# Substitutions at the interface of an antibody Fv and a GIY-YIG domain-containing protein

Target, a GIY-YIG domain-containing protein from the Bacteroidota/Chlorobiota group: MKTKKDLKEEYKQMKFKMGIFQIRNTINGKVYIEGSINLNAIWNRHRMQLNFGVHPNLNLQNEWQEFGEENFRYEILAEIEHKENETADYNKEIKLLESMYIEELEPFEEKGYNKKIKK

Starting Fv: VH: QVQLVQSGAEVKKPGSSVKVSCKASGYDITYAVFSWVRQAPGQGLEYLGIIGPNQIRINYNEKFKGRVTITADKSTSTAYMELSSLRSEDTAVYYCARDNPGEDEDDGNNLVWGQGTMVTVSS VL: DVVMTQSPLSLPVTLGQPASISCRSSQSAVKGGGMALLYWFQQRPGQSPRRLIYEVTNRDSGVPDRFSGSGSGTDFTLKISRVEAEDVGVYYCMQLEYQKYTFGQGTKLEIK

Predicted complex (target, then binder):
């Protein structure tokens, strides 16, 4: 039987997935799109913030309270592969890919929770 | 290694205010959530409020809404709780706690507590 | 307002024996269709509180597996399968409902 400590060691040996995800309201179809260097952990962070009522996205927070967690889905939209033997700064690549998904899917207002960036 | 160090004990008069600090030494608080809880002598725990990342959203226990103000200062890695219009029943130990799930690979030991701050309200 | 009622309020237990603490909410802990957001905390004498269980059943890191949480709706239970000396302290349930954070009154666990 594996202990909790053994499971933590196995987890640390894994490379974390990075890429673009969405949080989707299954009732109205709205989405929130974000990039992350750790797709495995980012959902727990969002869930904690939403469940404690302190999420920085006010519309997502309000609808989380209205519809409840069971009506939201966490979905990976794209993954970025780790390059061998490189200490690359993936944040720039993630931001570019995030921008492309936001531009294509337009997750604003009635379609989603992302805020338009005003010039 | 995260440590939460709270400001020292205070003795206050009724009607005044107290501001308790909670410093997260060696920690960037950008994505952290800070909560405040108090415990009157011989009594149970009572929740005051919680402040989310970047101070965008604060959730107060409605019992204290209007008297409690919770803030954070990223540049000093310090959270604050201020309680105004103090009464004798506000005499308690005040605790801060910090939570940041997903900060590392561990599945639940990101909740850290301060040592507590005794606030005594007496005339 | 939500009221969390713990039972018993005082719990003397013989070392090595099981202990069970009950927590009942005046309203369902599941609102808006989400999971029950119920937490268990331990406060050893002279120490700050420590979270044991989050979201009904999940142990925090470093919490021994002799601690377990269960329940649904309005009724929740913390069990200690075999009480040890370091388990002395006060145990609190807390419910998060409509962004309200309500603690139970506490259950003082003592070794008899």

The site centres on target Phe52 and the following loop, Gly53 to Pro56, which offer nonpolar surface and accessible backbone. Charged target residues, including Lys8, Arg45 and Arg47, flank this patch. Binder residues are marked heavy or light and numbered sequentially along each chain, not by an antibody scheme.

All structures and binding changes here are computed, not measured. Each candidate is built on and compared with the reference, the best design so far, which is initially the starting Fv.

## The heavy-chain face

Candidate 1 carries heavy p.Gly52Asn + p.Pro101Leu + p.Asp106Pro + p.Asn109Ala. Heavy Gly52 grazes target Val54, heavy Pro101 rests on target Met48, heavy Asp106 forms a salt bridge with target Lys8, and heavy Asn109 makes no lasting contact. Computed binding goes up sharply, and this becomes the reference.

In a shifted pose, heavy Asn52 hydrogen-bonds to the target Val54 backbone, and heavy Leu101 spans target Arg45, Met48, Gln49 and Phe52. Heavy Pro106 meets target Leu7 and Tyr11, while heavy Ala109 stays clear. Heavy Val33 moves onto target Phe52, and heavy Arg57 gains a hydrogen bond to the target Pro56 backbone. Broader nonpolar burial and backbone bonding probably help, though no substitution can be credited alone.

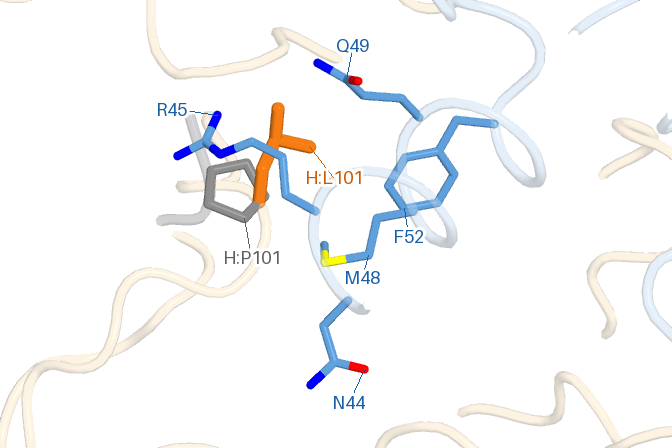
Heavy p.Pro101Leu, with the old side chain gray, the new one orange, and target residues including Arg45, Met48 and Phe52 blue. Here and below, any dashes link polar atoms that lie close in one sampled model; the discussion ignores those that don't recur across predictions.

Candidate 2 combines heavy p.Arg57Phe + p.Asp104Val + p.Asp107Gln with light p.Met35Arg. Besides its hydrogen bond, heavy Arg57 lies along target Val54, Pro56 and Leu58. Heavy Asp107 pairs with target Lys8, while heavy Asp104 and light Met35 brush target Tyr11 and Arg47, respectively. Computed binding goes down steeply, and no reliable complex emerges. Phenylalanine cannot donate arginine's hydrogen bond, which may matter, as may the removal of the salt bridge.

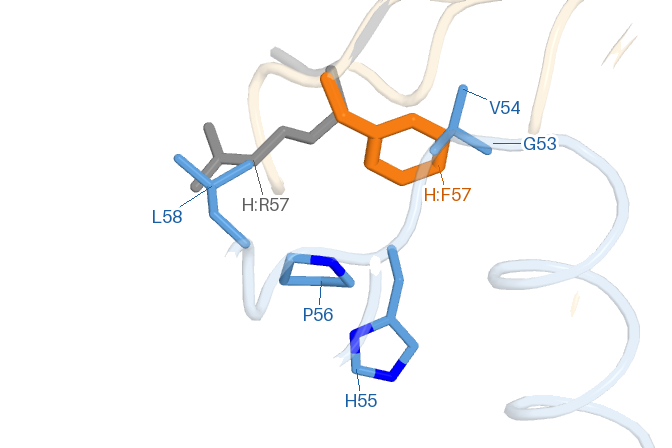
Heavy p.Arg57Phe on the reference pose, near target Val54, Pro56 and Leu58.

Candidate 3 is heavy p.Arg57Lys + p.Leu101Gly + p.Gly102Met. The arginine holds the target loop, the leucine covers the preceding helix, and the glycine skims target Met48. A large fall in computed binding follows, with the pose uncertain. Glycine plausibly leaves a gap over the helix, and lysine keeps arginine's charge without its flat, hydrogen-bonding head.

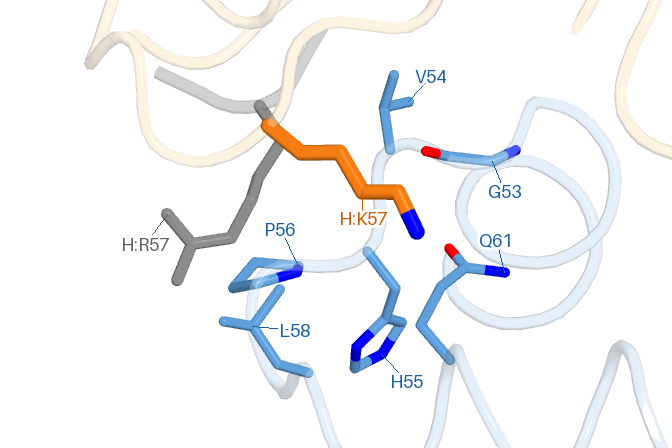
Heavy p.Arg57Lys on the reference pose, beside target Val54 and Pro56.

## The polar rim and neighbouring loops

Candidate 4 joins heavy p.Gln55Phe + p.Asp104Trp to light p.Gly32Tyr + p.Glu55Gln. Heavy Gln55 contacts target Pro56, and light Glu55 pairs with target Arg47. Heavy Asp104 and light Gly32 just reach target Tyr11 and Glu70. Computed binding drops far below the reference, without a dependable pose. Three new aromatic side chains may crowd the rim while a salt bridge is lost.

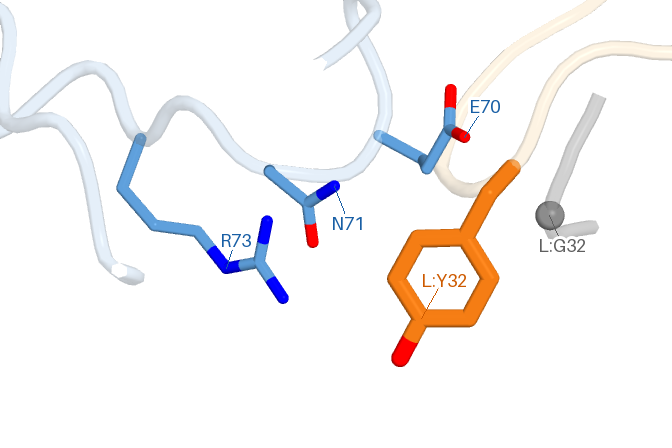
Light p.Gly32Tyr on the reference pose, near target Glu70, Asn71 and Arg73.

Candidate 5 has heavy p.Asp107Gln and light p.Lys31Glu + p.Tyr98Asn. Heavy Asp107 pairs with target Lys8, light Lys31 lies against target Glu70, and light Tyr98 has no regular partner. Computed binding goes down greatly, leaving the placement unresolved. Repulsion between the new glutamate and target Glu70 is one possible cause.

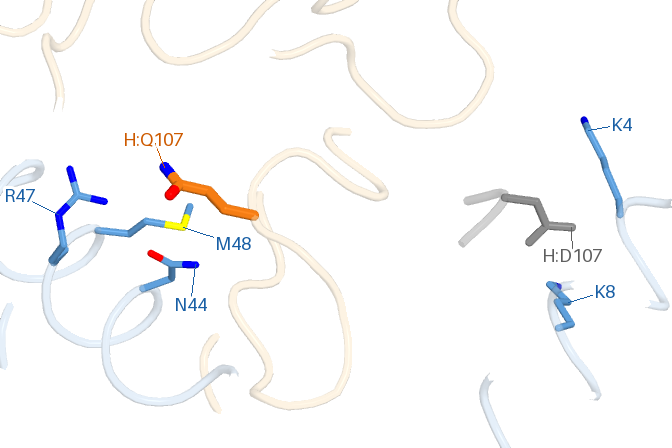
Heavy p.Asp107Gln on the reference pose, near target Lys4 and Lys8.

Candidate 6 carries heavy p.Asn52Asp + p.Pro106Ile and light p.Gly32Ser + p.Gln99Gly. Heavy Asn52 bonds to the target Val54 backbone, heavy Pro106 covers target Leu7 and Tyr11, and light Gly32 grazes target Glu70. Light Gln99 contacts target Phe52 and Gly53 and hydrogen-bonds to target Gln65. Computed binding goes down.

Heavy Asp52 now bonds to target Gln49, and heavy Ile106 touches target Leu7 and Lys8. Light Ser32 and Gly99 bond to the backbones of target Glu66 and Asn51. These gains apparently fail to offset the loss of backbone bonds from heavy position 52 to target Val54 and from heavy Asn59 to target Phe52.

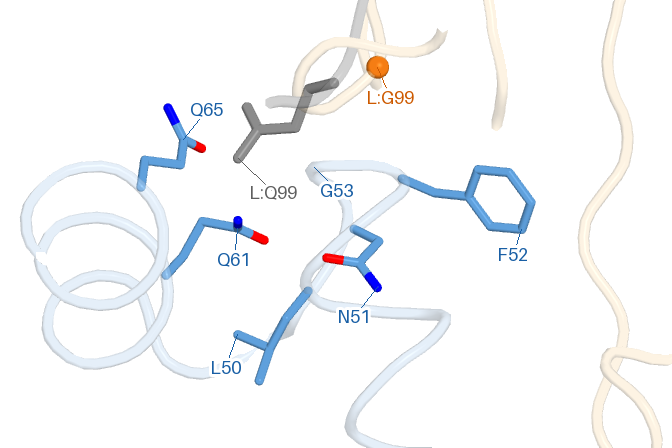
Light p.Gln99Gly beside target Asn51, Phe52 and Gln65.

Candidate 7, heavy p.Pro106Gln + p.Asp107Trp with light p.Gln99His, alters the heavy contacts with target Leu7, Lys8 and Tyr11 and the light bond to target Gln65. Computed binding falls sharply, and new contacts cannot be assigned. Losing proline's rigidity beside a bulky tryptophan may unsettle CDR-H3.

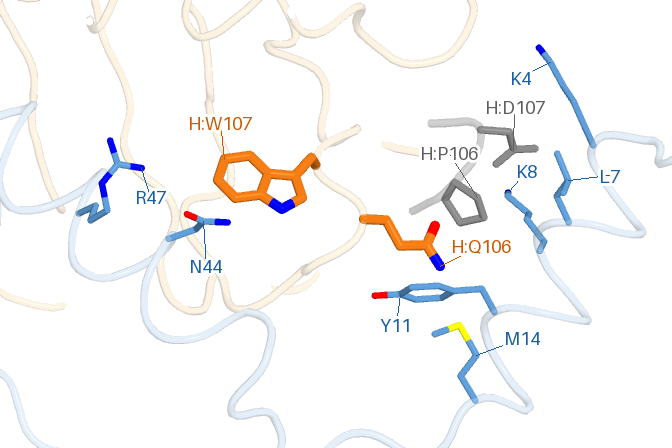
Heavy p.Pro106Gln + p.Asp107Trp on the reference pose, near target Leu7, Lys8 and Tyr11.

Candidate 8 combines heavy p.Asn52Asp + p.Asp104Tyr with light p.Met35Lys. The asparagine bonds to the target Val54 backbone, while the other two residues skim target Tyr11 and Arg47. The result is a large decrease in computed binding.

Heavy Tyr104 gains packing and a hydrogen bond at target Tyr11, and light Lys35 finds no stable partner. Heavy Asp52 again trades the backbone bond for one to target Gln49, consistent with aspartate lacking an amide donor. Heavy Val33 and Leu101 also leave target Phe52, suggesting that a peripheral gain cannot repay central losses.

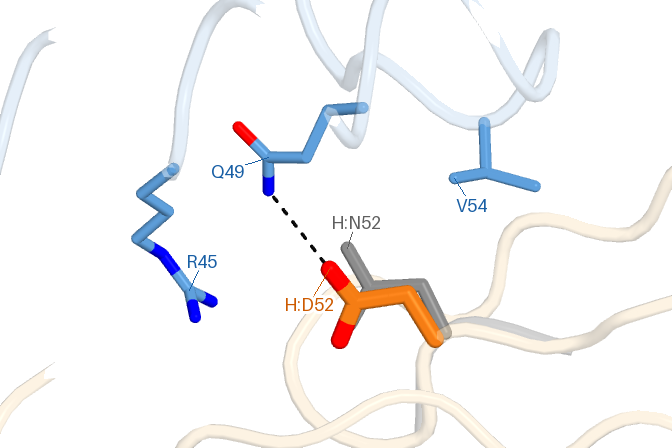
Heavy p.Asn52Asp near target Gln49 and Val54, with the reference binder laid onto the new pose.

Candidate 9 has heavy p.Asn100Asp + p.Pro106Asp and light p.Gly32Pro + p.Gln99Thr. Heavy Asn100 and light Gly32 brush target Arg45 and Glu70, heavy Pro106 covers target Leu7 and Tyr11, and light Gln99 bonds to target Gln65. Computed binding goes down steeply, with no trustworthy pose. Restoring heavy Asp106 probably sacrifices nonpolar contact, and proline may distort CDR-L1.

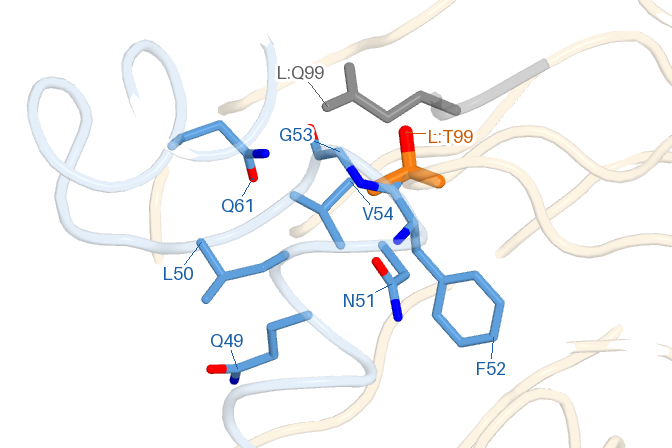
Light p.Gln99Thr on the reference pose, beside target Asn51, Phe52 and Gly53.

## The Phe52 patch and its borders

Candidate 10 is heavy p.Tyr31Arg + p.Arg57Gln + p.Asn59Pro + p.Asp104His. Heavy Arg57 and Asn59 bond to the backbones of target Pro56 and Phe52, while heavy Tyr31 and Asp104 graze target Arg45 and Tyr11. Computed binding is much lower and the arrangement uncertain. Both backbone bonds are probably compromised, since glutamine is shorter than arginine and proline has no donor.

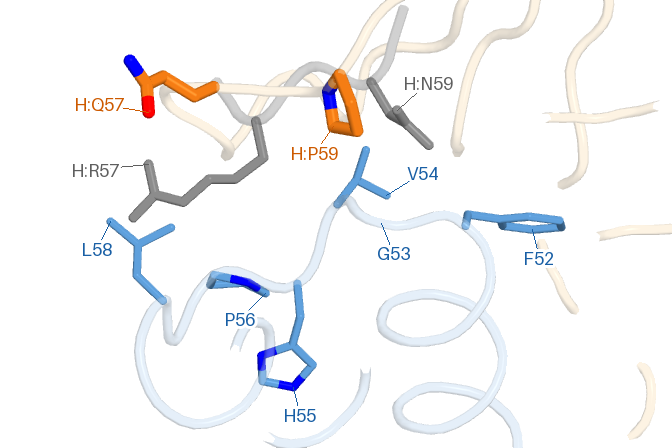
Heavy p.Arg57Gln + p.Asn59Pro on the reference pose, along target Phe52 to Pro56.

Candidate 11 pairs heavy p.Tyr31Ser + p.Gln55Ile with light p.Lys31His + p.Met35Tyr. Heavy Gln55 and light Lys31 rest on target Pro56 and Glu70, and the other two residues skim target Arg45 and Arg47. Computed binding goes down by a wide margin. Without a credible pose, the contacts offer no clear explanation.

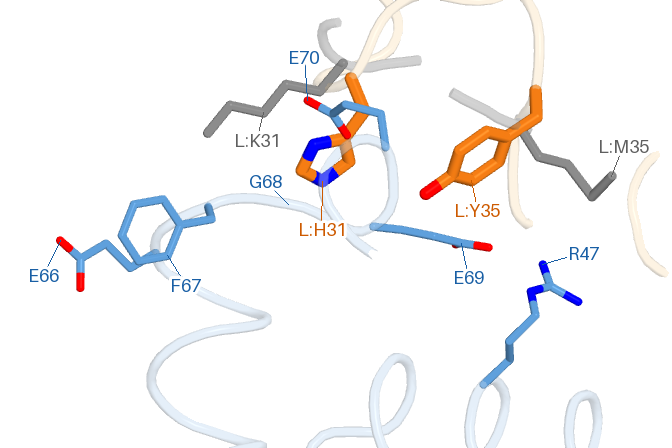
Light p.Lys31His + p.Met35Tyr on the reference pose, near target Arg47 and Glu70.

Candidate 12 carries heavy p.Asp99Thr + p.Asp104Gly and light p.Lys31Glu. Heavy Asp99 lightly contacts target Met48 and Phe52, heavy Asp104 grazes target Tyr11, and light Lys31 meets target Glu70. Computed binding drops sharply, and the complex is poorly defined. The charge reversal shared with candidate 5 is again suspect, although glycine may also loosen CDR-H3.

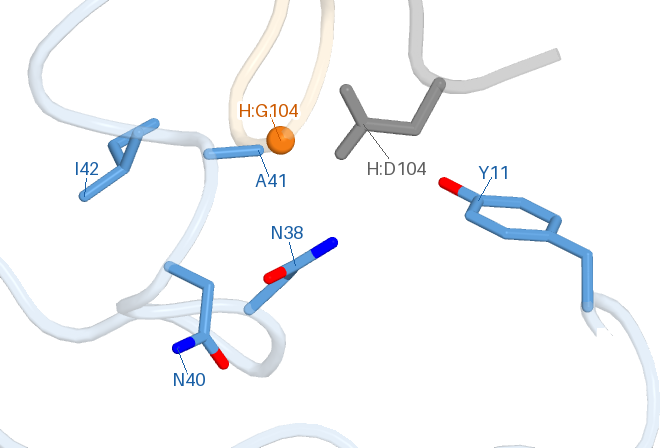
Heavy p.Asp104Gly on the reference pose, near target Tyr11 and Asn40.

Candidate 13, heavy p.Val33Ala + p.Ile50Trp + p.Asp104Val, replaces two residues seated against target Phe52 and one brushing target Tyr11. Computed binding goes down greatly, with no secure placement. Shrinking one neighbour of the phenyl ring while enlarging another likely spoils the fit.

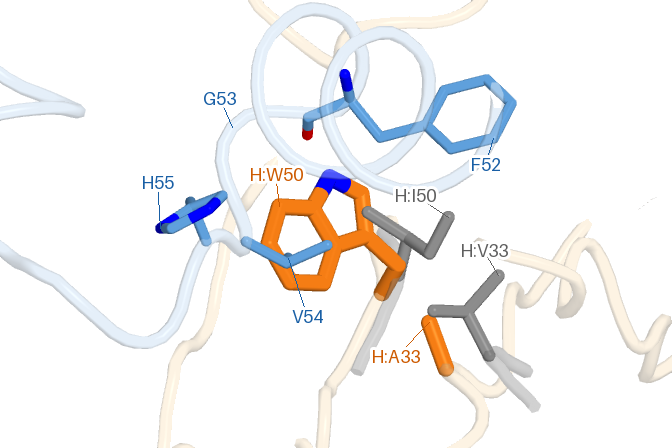
Heavy p.Val33Ala + p.Ile50Trp on the reference pose, beside target Phe52 and Val54.

Candidate 14 has heavy p.Val33Phe + p.Arg57Ser + p.Asp107Gln and light p.Leu96His. Heavy Val33 and light Leu96 both contact target Phe52, heavy Arg57 holds the target loop, and heavy Asp107 pairs with target Lys8. The fall in computed binding is large, and the pose is unreliable. Serine is probably too short to span the loop, and the new rings may crowd target Phe52.

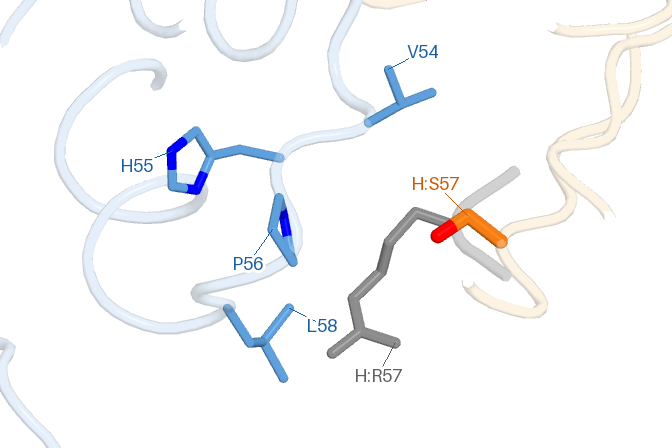
Heavy p.Arg57Ser near target Val54, Pro56 and Leu58.

Candidate 15 combines heavy p.Val33Leu + p.Arg57Trp with light p.Lys31Tyr, at residues touching target Phe52, the target loop and target Glu70, respectively. Computed binding falls steeply, and no convincing pose results. Even leucine may be too large at heavy position 33, but losing the arginine could equally be responsible.

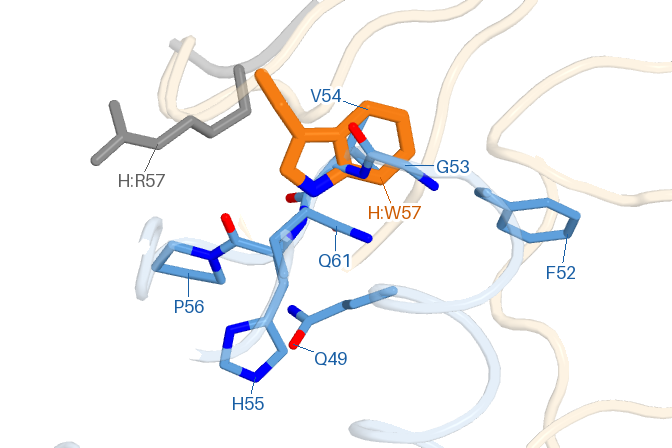
Heavy p.Arg57Trp on the reference pose, near target Val54, Pro56 and Gln61.

## The light-chain face

Candidate 16 is light p.Gly32Ser + p.Tyr98Asn + p.Gln99Ala. Light Gly32 grazes target Glu70, light Tyr98 lacks a consistent partner, and light Gln99 contacts target Phe52, Gly53 and Gln65. Computed binding goes up, making this the reference.

Light Ser32 settles against target Glu70, light Asn98 brushes target Gln65, and light Ala99 keeps only faint contacts. The hydrogen bond to target Gln65 is evidently dispensable. Smaller CDR-L3 side chains may ease the fit, but the contacts do not establish the cause.

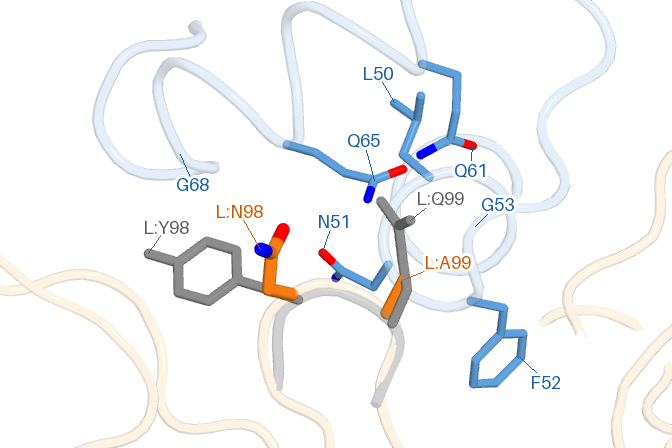
Light p.Tyr98Asn + p.Gln99Ala near target Asn51, Phe52 and Gln65.

Candidate 17 joins heavy p.Ile58Gly + p.Asp107Thr to light p.Leu37Asp + p.Tyr101Asn. In this reference, the heavy residues only skim target Val54 and Lys8, while the light residues lie against target Asn51 and Phe52. Computed binding goes down sharply.

The pose shifts, both heavy positions disengage, and light Asn101 scarcely reaches target Phe52. Light Asp37 approaches the like-charged target Glu69. Although light Met35 gains contact with target Arg47, heavy Tyr31 and Arg57 lose hydrogen bonds to target Arg45 and Pro56. Repulsion and lost aromatic packing are likely contributors.

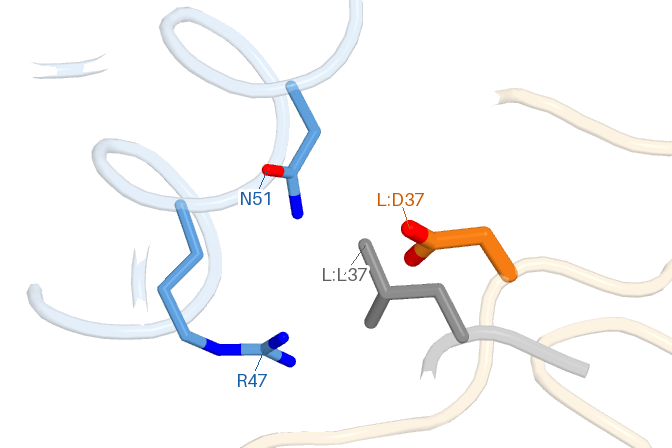
Light p.Leu37Asp near target Arg47 and Asn51.

## The whole interface

The best design is candidate 16, which carries heavy p.Gly52Asn + p.Pro101Leu + p.Asp106Pro + p.Asn109Ala and light p.Gly32Ser + p.Tyr98Asn + p.Gln99Ala. Its computed binding is far above that of the starting Fv, and its interface is confidently modelled.

Final Fv: VH: QVQLVQSGAEVKKPGSSVKVSCKASGYDITYAVFSWVRQAPGQGLEYLGIINPNQIRINYNEKFKGRVTITADKSTSTAYMELSSLRSEDTAVYYCARDNLGEDEPDGANLVWGQGTMVTVSS VL: DVVMTQSPLSLPVTLGQPASISCRSSQSAVKSGGMALLYWFQQRPGQSPRRLIYEVTNRDSGVPDRFSGSGSGTDFTLKISRVEAEDVGVYYCMQLENAKYTFGQGTKLEIK

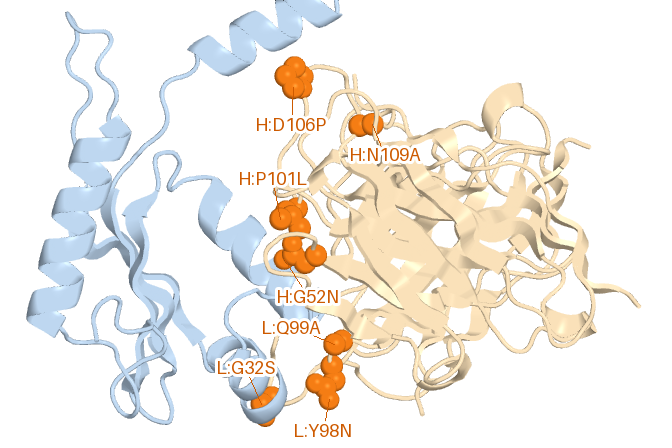
The final complex, with the target pale blue, the binder pale orange, and side chains that differ from the start as orange spheres.

The predictions favor a close nonpolar enclosure of target Phe52, formed by aliphatic heavy Val33, heavy Ile50 and light Leu96 together with aromatic light Tyr101. Beside it, they favor side chains that hydrogen-bond to the target backbone: heavy Asn59 to target Phe52, heavy Asn52 to target Val54, and the long heavy Arg57 to target Pro56.

Around this centre, the preferred design sets nonpolar heavy Leu101 against target Arg45 and Gln49, heavy Pro106 against target Leu7 and Tyr11, and light Leu37 against target Asn51. Acidic light Glu55 pairs with target Arg47, while small serine and alanine are accommodated at light positions 32 and 99.

The predictions argue against resizing the residues around target Phe52, replacing heavy Arg57, or placing acids at heavy position 52 or light positions 31 and 37. Because every candidate changes several residues, each of these preferences remains an inference.